# Side-chain changes at a nanobody interface with a DUF2007 protein

The target is a DUF2007 domain-containing protein from Hyphomicrobiales, possibly one domain of it: MEIIARVPDATLARSLIVALRAYGFHPEDAQDGGLPGITDPIFGRGVPIRVPEEEAEDCRVLAAELLKEMQAR

The starting binder is a nanobody: EVQLVESGGGLVQPGGSLRLSCAASGFKVRIYMMSWVRQAPGKGLEWVSYIIGRNAEINYADSVKGRFTISRDNSKNTLYLQMNSLRAEDTASYYCARNSVLTGDYDVWGQGTLVTVSS

A model of the two together, with the target as the first chain:
């Protein structure tokens, strides 16, 4: 598994995962259930999105485009 | 530079077949949602078919189901439309287009290739 993106919150992470799966990628489920007031269990660096290594190159391209459009609103 | 180039159009008799090609550059067709859209002379755009992403989910307009087949060759970065049992109402300029990843709007277009179905 390889990290291909980090996103600022769990809702955005879940939306990205749903979109990536619609395009045929296999991201891990977003981590949730962290401590109160913490959005990333690794000290606020965002929610990591992981995919199999063989998907990583293509998935980075798609995730960047998706995040650009999701966050442009 | 992102570009789509269609080819394979021409004049064909009713009941005939044609295969359209759409060569892509600047991006990988296997990543994106790709569509065929057509425009009959003097008419608006009509969506024909799409293919999505890595697992190649496919759908067709009702008017072409069973007659047209969308496909792609990822090693050639090329999208295809196999058109069988052609009818006069299939006469149109056929465009391949890349869909915007979130909204599905068409963000890259080819120049189109004309298909004329006439006896």
């Amino acid at each position: 598994m390889e990290i291909i993106a980090r996103v600022p919150d769990a809702t955005l992470a879940r939306s990205l995962i749903v979109a990536l799966r619609a395009y045929g990628f296999h991201p891990e489920d977003a981590q949730d259930g962290g401590l109160p007031g913490i959005t990333d269990p690794i000290f606020g660096r965002g929610v990591p999105i992981r995919v199999p290594e063989e998907e990583a190159e293509d998935c980075r391209v798609l995730a960047a485009e998706l995040l650009k459009e999701m966050q442009a609103r | 530079e992102v570009q789509l180039v269609e080819s394979g159009g021409g004049l064909v008799q009713p009941g005939g077949s044609l295969r359209l090609s759409c060569a892509a550059s600047g991006f990988k067709v296997r990543i994106y949602m790709m569509s065929w859209v057509r425009q009959a002379p003097g008419k608006g755009l009509e969506w024909v078919s799409y293919i999505i992403g890595r697992n190649a989910e496919i759908n067709y307009a009702d008017s072409v189901k069973g007659r047209f087949t969308i496909s792609r060759d990822n090693s050639k970065n090329t999208l295809y439309l196999q058109m069988n049992s052609l009818r006069a109402e299939d006469t149109a300029s056929y465009y391949c287009a890349r869909n915007s990843v979130l909204t599905g709007d068409y963000d890259v277009w080819g120049q189109g290739t004309l298909v004329t179905v006439s006896s």

Both chains are numbered sequentially, without an antibody numbering scheme. Every structure and effect described here is a prediction, and none rests on binding measurements.

The target site is largely helical. Acidic Glu55, Glu57, Asp58, Glu65 and Glu69 lie alongside nonpolar Val61, Leu62, Leu66 and Met70, while Tyr23 ends another helix and leads into a loop at Gly24 and Phe25. From the binder's CDR1, Lys28 and Arg30 form salt bridges to the site and Ile31 meets its nonpolar part. Ile52 and Arg54 of CDR2 lie at the Tyr23 end, and Val101 and Leu102 of CDR3 reach toward Leu66 and Met70. All changes are to the binder, and each variant is built from, and compared with, the best design so far.

## 1. R30H and L102Y

With R30H and L102Y, predicted affinity falls. The salt bridge from binder Arg30 to target Asp58 becomes a hydrogen bond, as suits a mostly neutral histidine. Tyr102 still rests against target Glu69 and Met70 but lacks leucine's backbone hydrogen bond to Glu69. Either loss could matter, and the starting design stays.

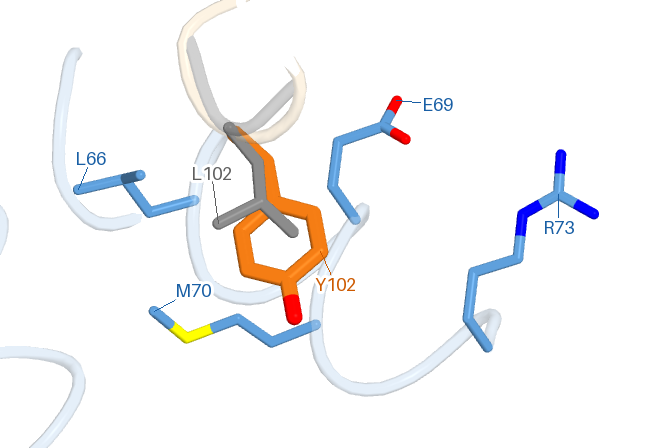
L102Y beside target Leu66, Glu69 and Met70, with the old side chain gray, the new one orange and the target blue. Only one of the repeated predictions is pictured each time, with dashes for its possible hydrogen bonds; the text counts only contacts that most of the models share.

## 2. I31L and V101P

Combining I31L with V101P makes predicted affinity fall sharply. Binder Ile31 lies against target Asp58, Val61 and Leu62, while Val101 contacts Leu62, Glu65 and Leu66 and hydrogen-bonds to Tyr23 through its backbone. Both replacements remain nonpolar but differ in shape. The variant cannot be placed reliably, leaving the cause open.

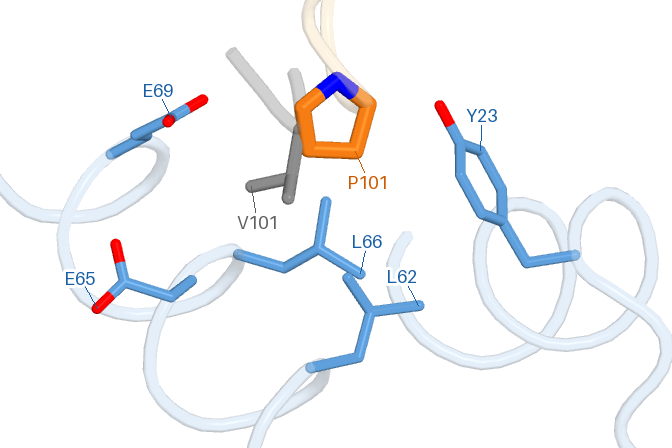
V101P among target Tyr23, Leu62, Glu65 and Leu66.

## 3. R54F and E57I

R54F and E57I bring a large fall in predicted affinity. Binder Arg54 makes a backbone-to-backbone hydrogen bond with target Tyr23 and lies along Gly24, Phe25 and Glu55, whereas binder Glu57 has no lasting contact. No dependable complex emerges, but losing a positive charge beside an acidic surface is a plausible cost.

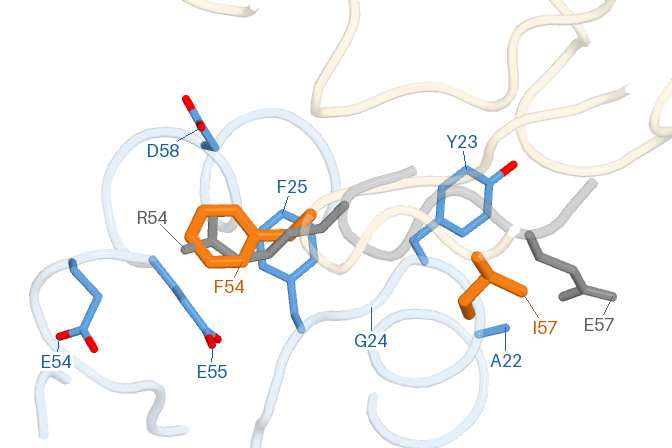
R54F and E57I, with target Tyr23, Phe25, Glu55 and Asp58.

## 4. I31V and R54K

The pair I31V and R54K also sends predicted affinity far down. Valine offers less carbon to target Val61 and Leu62, and lysine keeps the charge near Glu55 but lacks arginine's flat guanidinium group. The binding arrangement is uncertain, which suggests that at least one position needs more than similar chemistry.

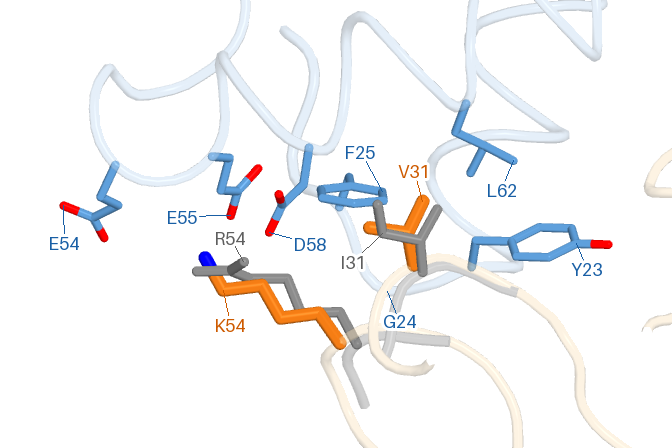
R54K and I31V near target Phe25, Glu55, Asp58 and Leu62.

## 5. V101Q and L102R

When V101Q accompanies L102R, predicted affinity falls steeply. Two nonpolar binder residues that cover target Leu62, Leu66 and Met70 become polar. Arginine could in principle pair with target Glu69, but the variant finds no reliable position, perhaps because that hydrophobic cover is gone.

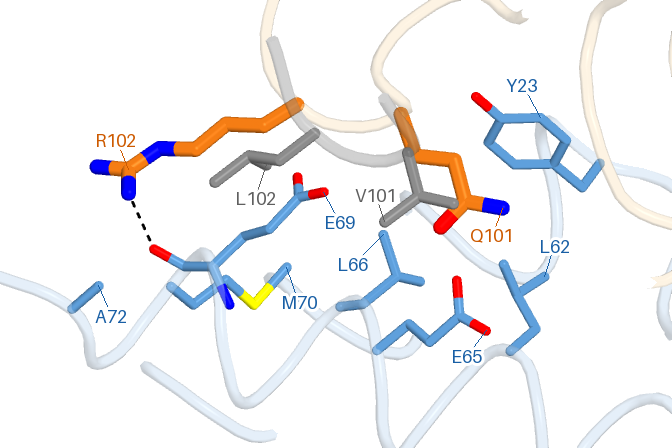
V101Q and L102R facing target Leu62, Leu66, Glu69 and Met70.

## 6. Y32S and I52T

Y32S with I52T produces a large fall in predicted affinity. Binder Tyr32 only grazes target Tyr23, Val61 and Glu65, while Ile52 sits against Tyr23. Smaller, polar replacements may leave that ring poorly covered, although the new complex is too uncertain to show this.

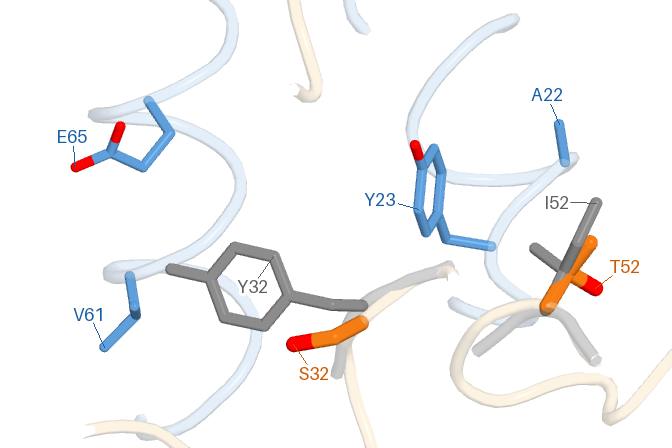
I52T and Y32S, overlaid on the earlier design's pose, near target Tyr23, Val61 and Glu65.

## 7. I31L and N55R

For I31L with N55R, predicted affinity falls a long way. Binder Asn55 only brushes target Tyr23 and Gly24, and arginine adds bulk and charge there. The variant has no trustworthy placement. I31L is shared with variant 2, hinting that isoleucine's branching suits target Val61 and Leu62.

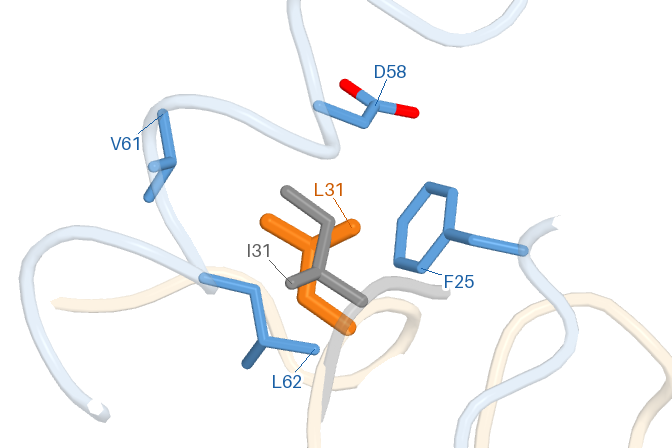
I31L against target Asp58, Val61 and Leu62.

## 8. G53Y and L102I

Predicted affinity falls with G53Y and L102I. Binder Gly53 lies at the edge of target Tyr23, where a ring may be hard to accommodate, and isoleucine reshapes the side chain facing Glu69 and Met70. With the complex poorly defined, neither explanation can be checked.

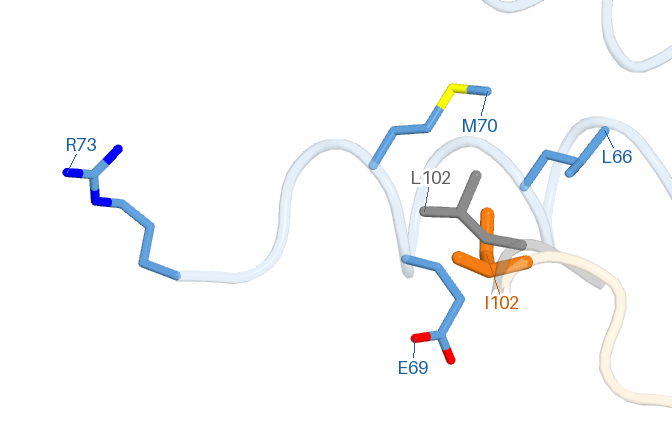
L102I beside target Leu66, Glu69 and Met70.

## 9. M33E and V101L

Introducing M33E and V101L causes predicted affinity to fall heavily. Binder Met33 lightly contacts target Tyr23, and glutamate brings negative charge toward an already acidic site. Leucine may also be too long for the space by target Leu62 and Leu66. No convincing arrangement is found.

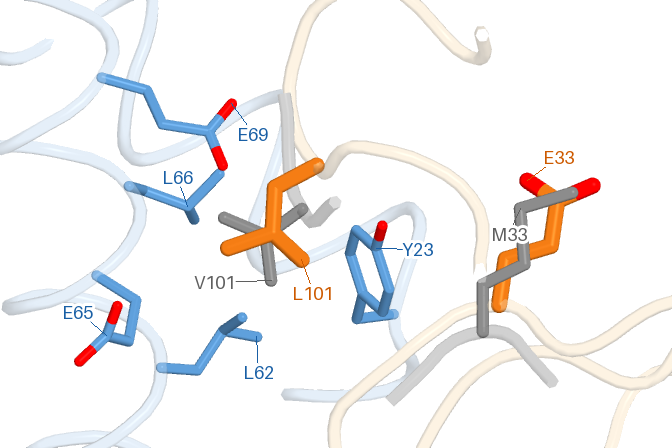
V101L and M33E near target Tyr23, Leu62 and Leu66.

## 10. R54G and T103S

After R54G and T103S, predicted affinity falls by a wide margin, and the binder's placement is uncertain. Glycine removes the whole side chain lying along target Gly24, Phe25 and Glu55. This seems the likelier cause, since binder Thr103 merely skims target Glu69.

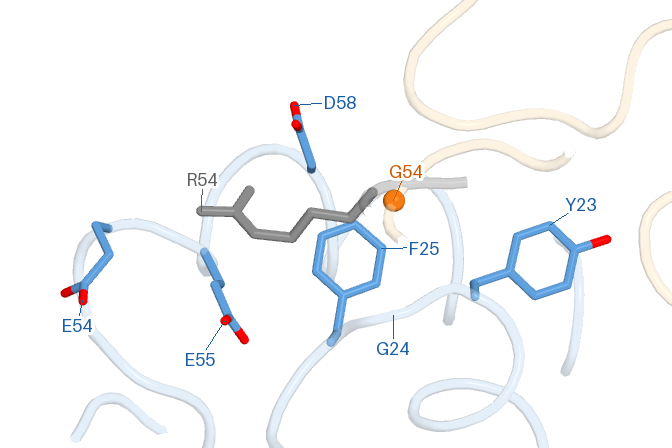
R54G by target Tyr23, Gly24, Phe25 and Glu55.

## 11. R54F and L102E

R54F paired with L102E gives another steep fall in predicted affinity. A positive charge disappears near target Glu55, and a negative one replaces the leucine beside Glu69 and Met70. Both probably oppose the site's acidity, though no reliable complex is available to show how.

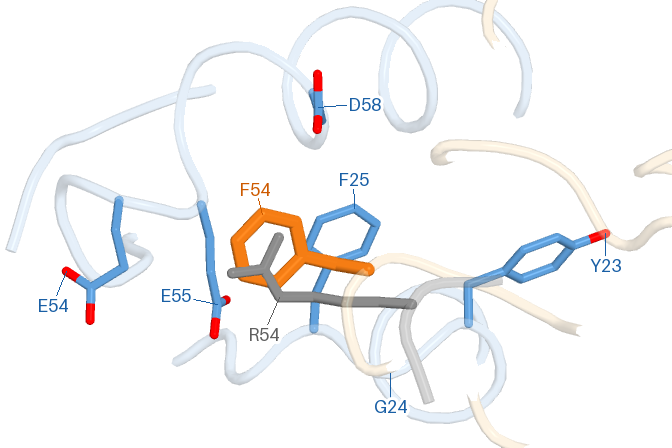
R54F by target Tyr23, Phe25 and Glu55.

## 12. I31S and S100Q

Under I31S and S100Q, predicted affinity falls sharply. Serine cannot cover target Val61 and Leu62 as isoleucine does, and glutamine enlarges a binder residue at the fringe of target Tyr23 and Glu69. The variant does not settle on the target, and the starting design remains the best so far.

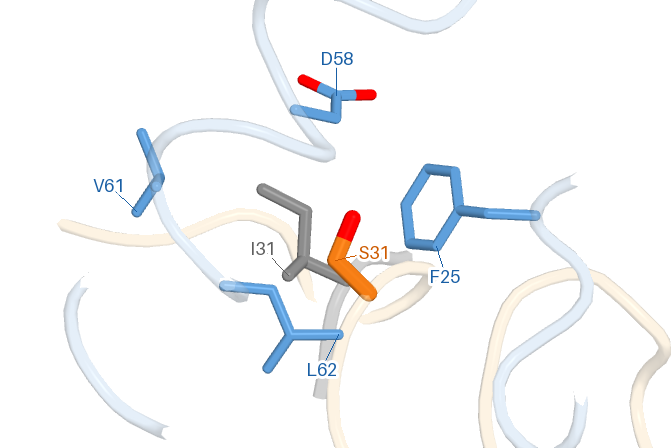
I31S opposite target Asp58, Val61 and Leu62.

## 13. V101P and D107A

With V101P and D107A, predicted affinity rises, and both changes are carried forward. Pro101 retains valine's contacts, including the backbone hydrogen bond to target Tyr23. Binder Tyr32 now lies against target Leu62 and hydrogen-bonds to Glu65, and binder Met33 closes on Tyr23.

Position 107 has no persistent target contact before or after. Proline may stiffen CDR3, and removing aspartate may ease repulsion from the acidic site, but the credit cannot be divided. Proline's tolerance here casts further suspicion on I31L in variant 2.

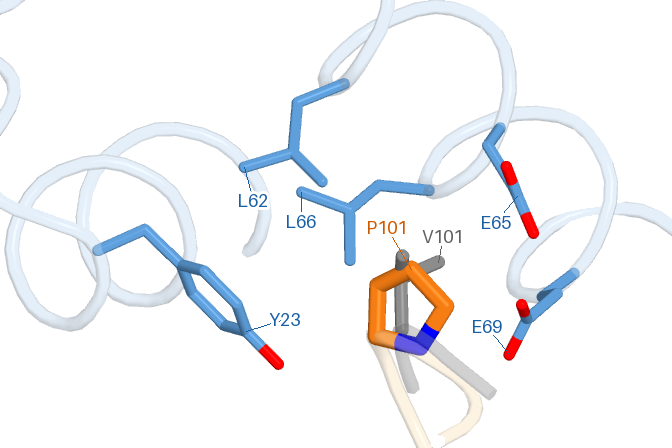
V101P among target Tyr23, Leu62, Glu65 and Leu66.

## 14. I31T and G53Y

I31T and G53Y make predicted affinity fall far below that of variant 13. Thr31 keeps target Asp58 and Leu62 but loses Val61, and Tyr53 finds no steady partner. Binder Arg54 and Pro101 both lose their backbone hydrogen bonds to target Tyr23. A new bond from binder Asn55 to the target's Ala22 backbone, and Pro101 leaning on Tyr23, apparently do not compensate.

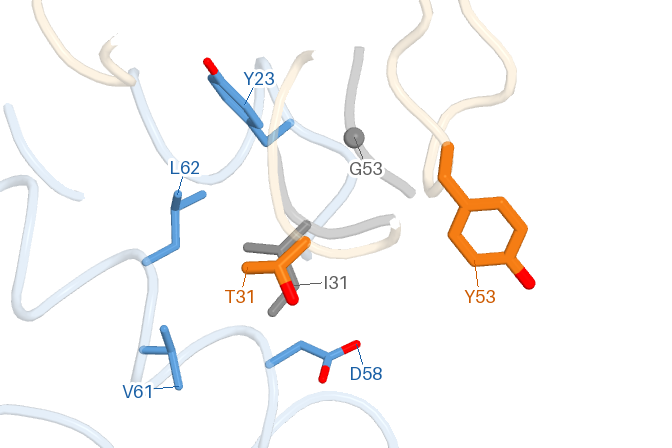
I31T and G53Y with target Tyr23, Asp58, Val61 and Leu62.

## 15. R30K and G53R

The result of R30K with G53R is a large fall in predicted affinity. Lys30 forms a salt bridge with target Asp58, which Arg30 only grazes in variant 13. Arg53 hydrogen-bonds to the backbone of target Tyr23 and contacts Tyr23 and Phe25. However, binder Arg54 loses its bond to Tyr23 and its contacts with Gly24 and Phe25. The new arginine seems to gain its contacts at its neighbor's expense.

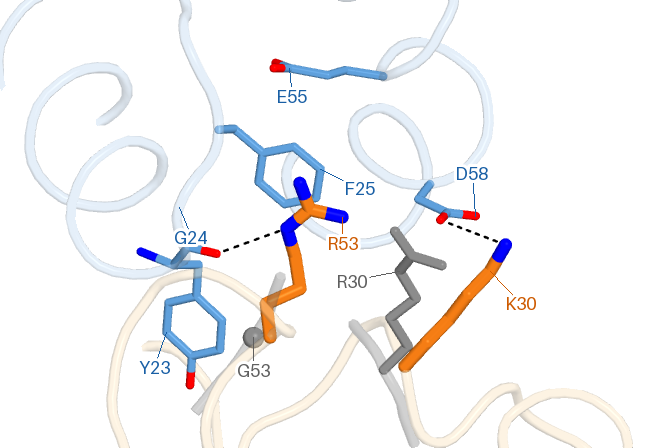
G53R and R30K near target Tyr23, Phe25 and Asp58.

## 16. I52K and N55H

I52K together with N55H makes predicted affinity rise, giving a new best design so far. Lys52 reaches target Ala22 as well as Tyr23, and His55 adds Tyr23 to asparagine's contact with Gly24. Binder Tyr32 gains close contact with target Glu65, while Pro101 trades its hydrogen bond to Tyr23 for packing against it. A long side chain and a ring plausibly enclose this helix end better, though neither change is tested alone.

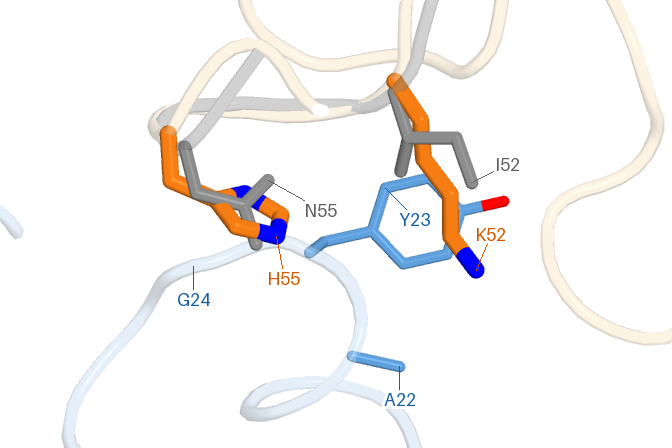
N55H and I52K around target Ala22, Tyr23 and Gly24.

## 17. Y32N and R54D

With Y32N and R54D, predicted affinity falls greatly. In variant 16, binder Arg54 also forms a salt bridge with target Asp58 and a hydrogen bond to the backbone of target Glu54, so aspartate would probably turn attraction into repulsion. Asparagine is likely too short to replace Tyr32 against target Leu62 and Glu65. The new complex is not reliably defined.

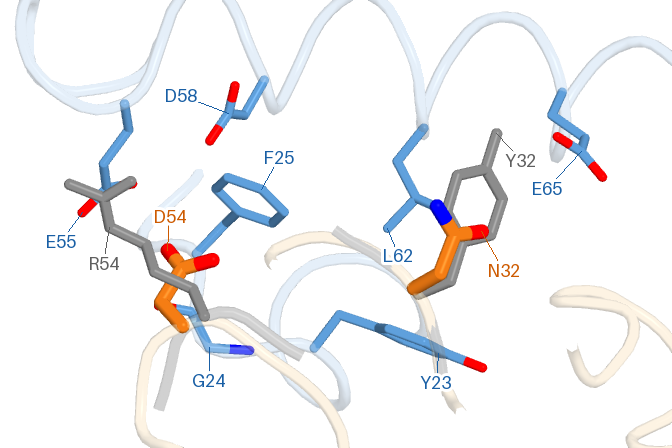
R54D and Y32N, overlaid on the earlier design's pose, near target Glu55, Asp58, Leu62 and Glu65.

## 18. S100P and L102D

S100P and L102D lead to a pronounced fall in predicted affinity. Proline gives up serine's hydrogen bond to target Glu69 and only brushes Tyr23. Asp102 abandons leucine's contacts with Leu66, Glu69 and Met70 and puts a like charge near Glu69, while binder Pro101 loses Glu65. Lost packing and repulsion probably both contribute.

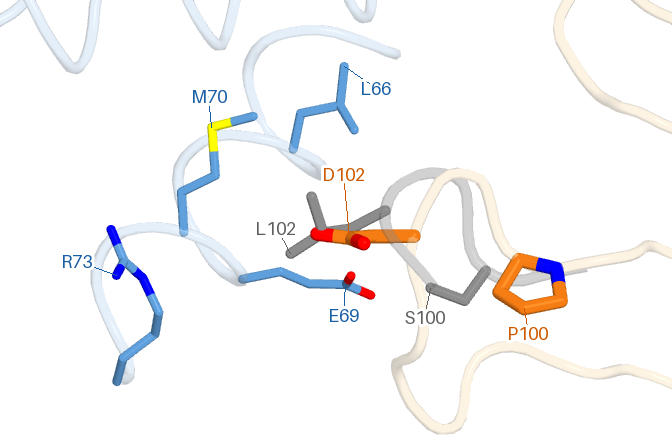
L102D and S100P beside target Leu66, Glu69 and Met70.

## 19. G53L and R54K

On adding G53L and R54K, predicted affinity falls steeply, and the binder has no dependable placement. Leucine may crowd the space beside target Tyr23, while lysine may not reproduce arginine's reach across Phe25, Glu55 and Asp58. Neither change is kept.

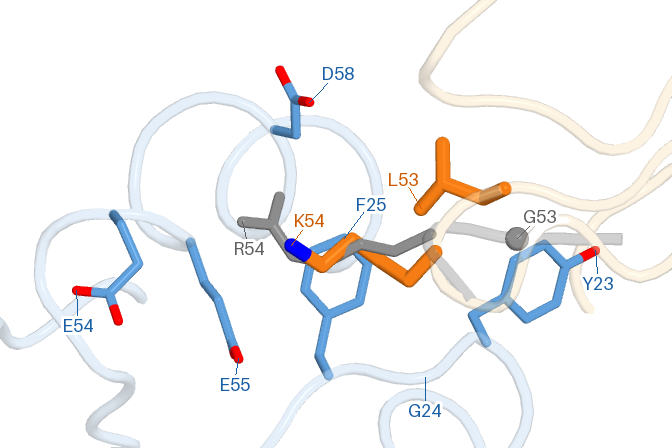
R54K and G53L near target Tyr23, Phe25, Glu55 and Asp58.

## What the target wants from a binder

The best design overall is variant 16, carrying I52K, N55H, V101P and D107A: EVQLVESGGGLVQPGGSLRLSCAASGFKVRIYMMSWVRQAPGKGLEWVSYIKGRHAEINYADSVKGRFTISRDNSKNTLYLQMNSLRAEDTASYYCARNSPLTGDYAVWGQGTLVTVSS

Its predicted affinity is far above that of the start, and its interface is modelled with confidence.

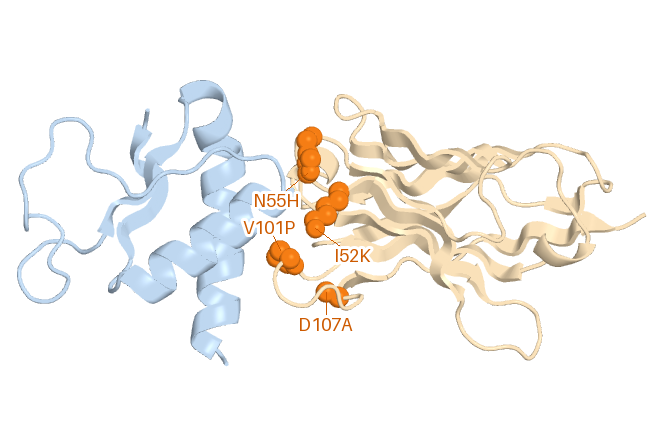
The final complex, with the target pale blue, the binder pale orange and the side chains that differ from the start as orange spheres.

The predictions favor positive and polar groups facing the target's acids. Binder Lys28 pairs with target Glu57 and Asp58, Arg30 and Arg54 with Asp58, and Arg98 with Glu65, while Tyr32 and Ser100 hydrogen-bond to Glu65 and Glu69, respectively. The nonpolar strip from target Val61 to Met70 is best served by binder Ile31, a compact residue such as Pro101, and Leu102. Around target Tyr23, the favored arrangement is an enclosure of binder Met33, Lys52, His55 and Pro101, with Arg54 bonded to the backbone.

The predictions argue against acidic residues at binder positions 33, 54 and 102, and against bulk in place of Gly53. Every variant replacing Ile31, Arg54 or Leu102 fares worse, even with similar side chains. Because changes always come in pairs, these preferences remain inferences, strongest where a position recurs with different partners.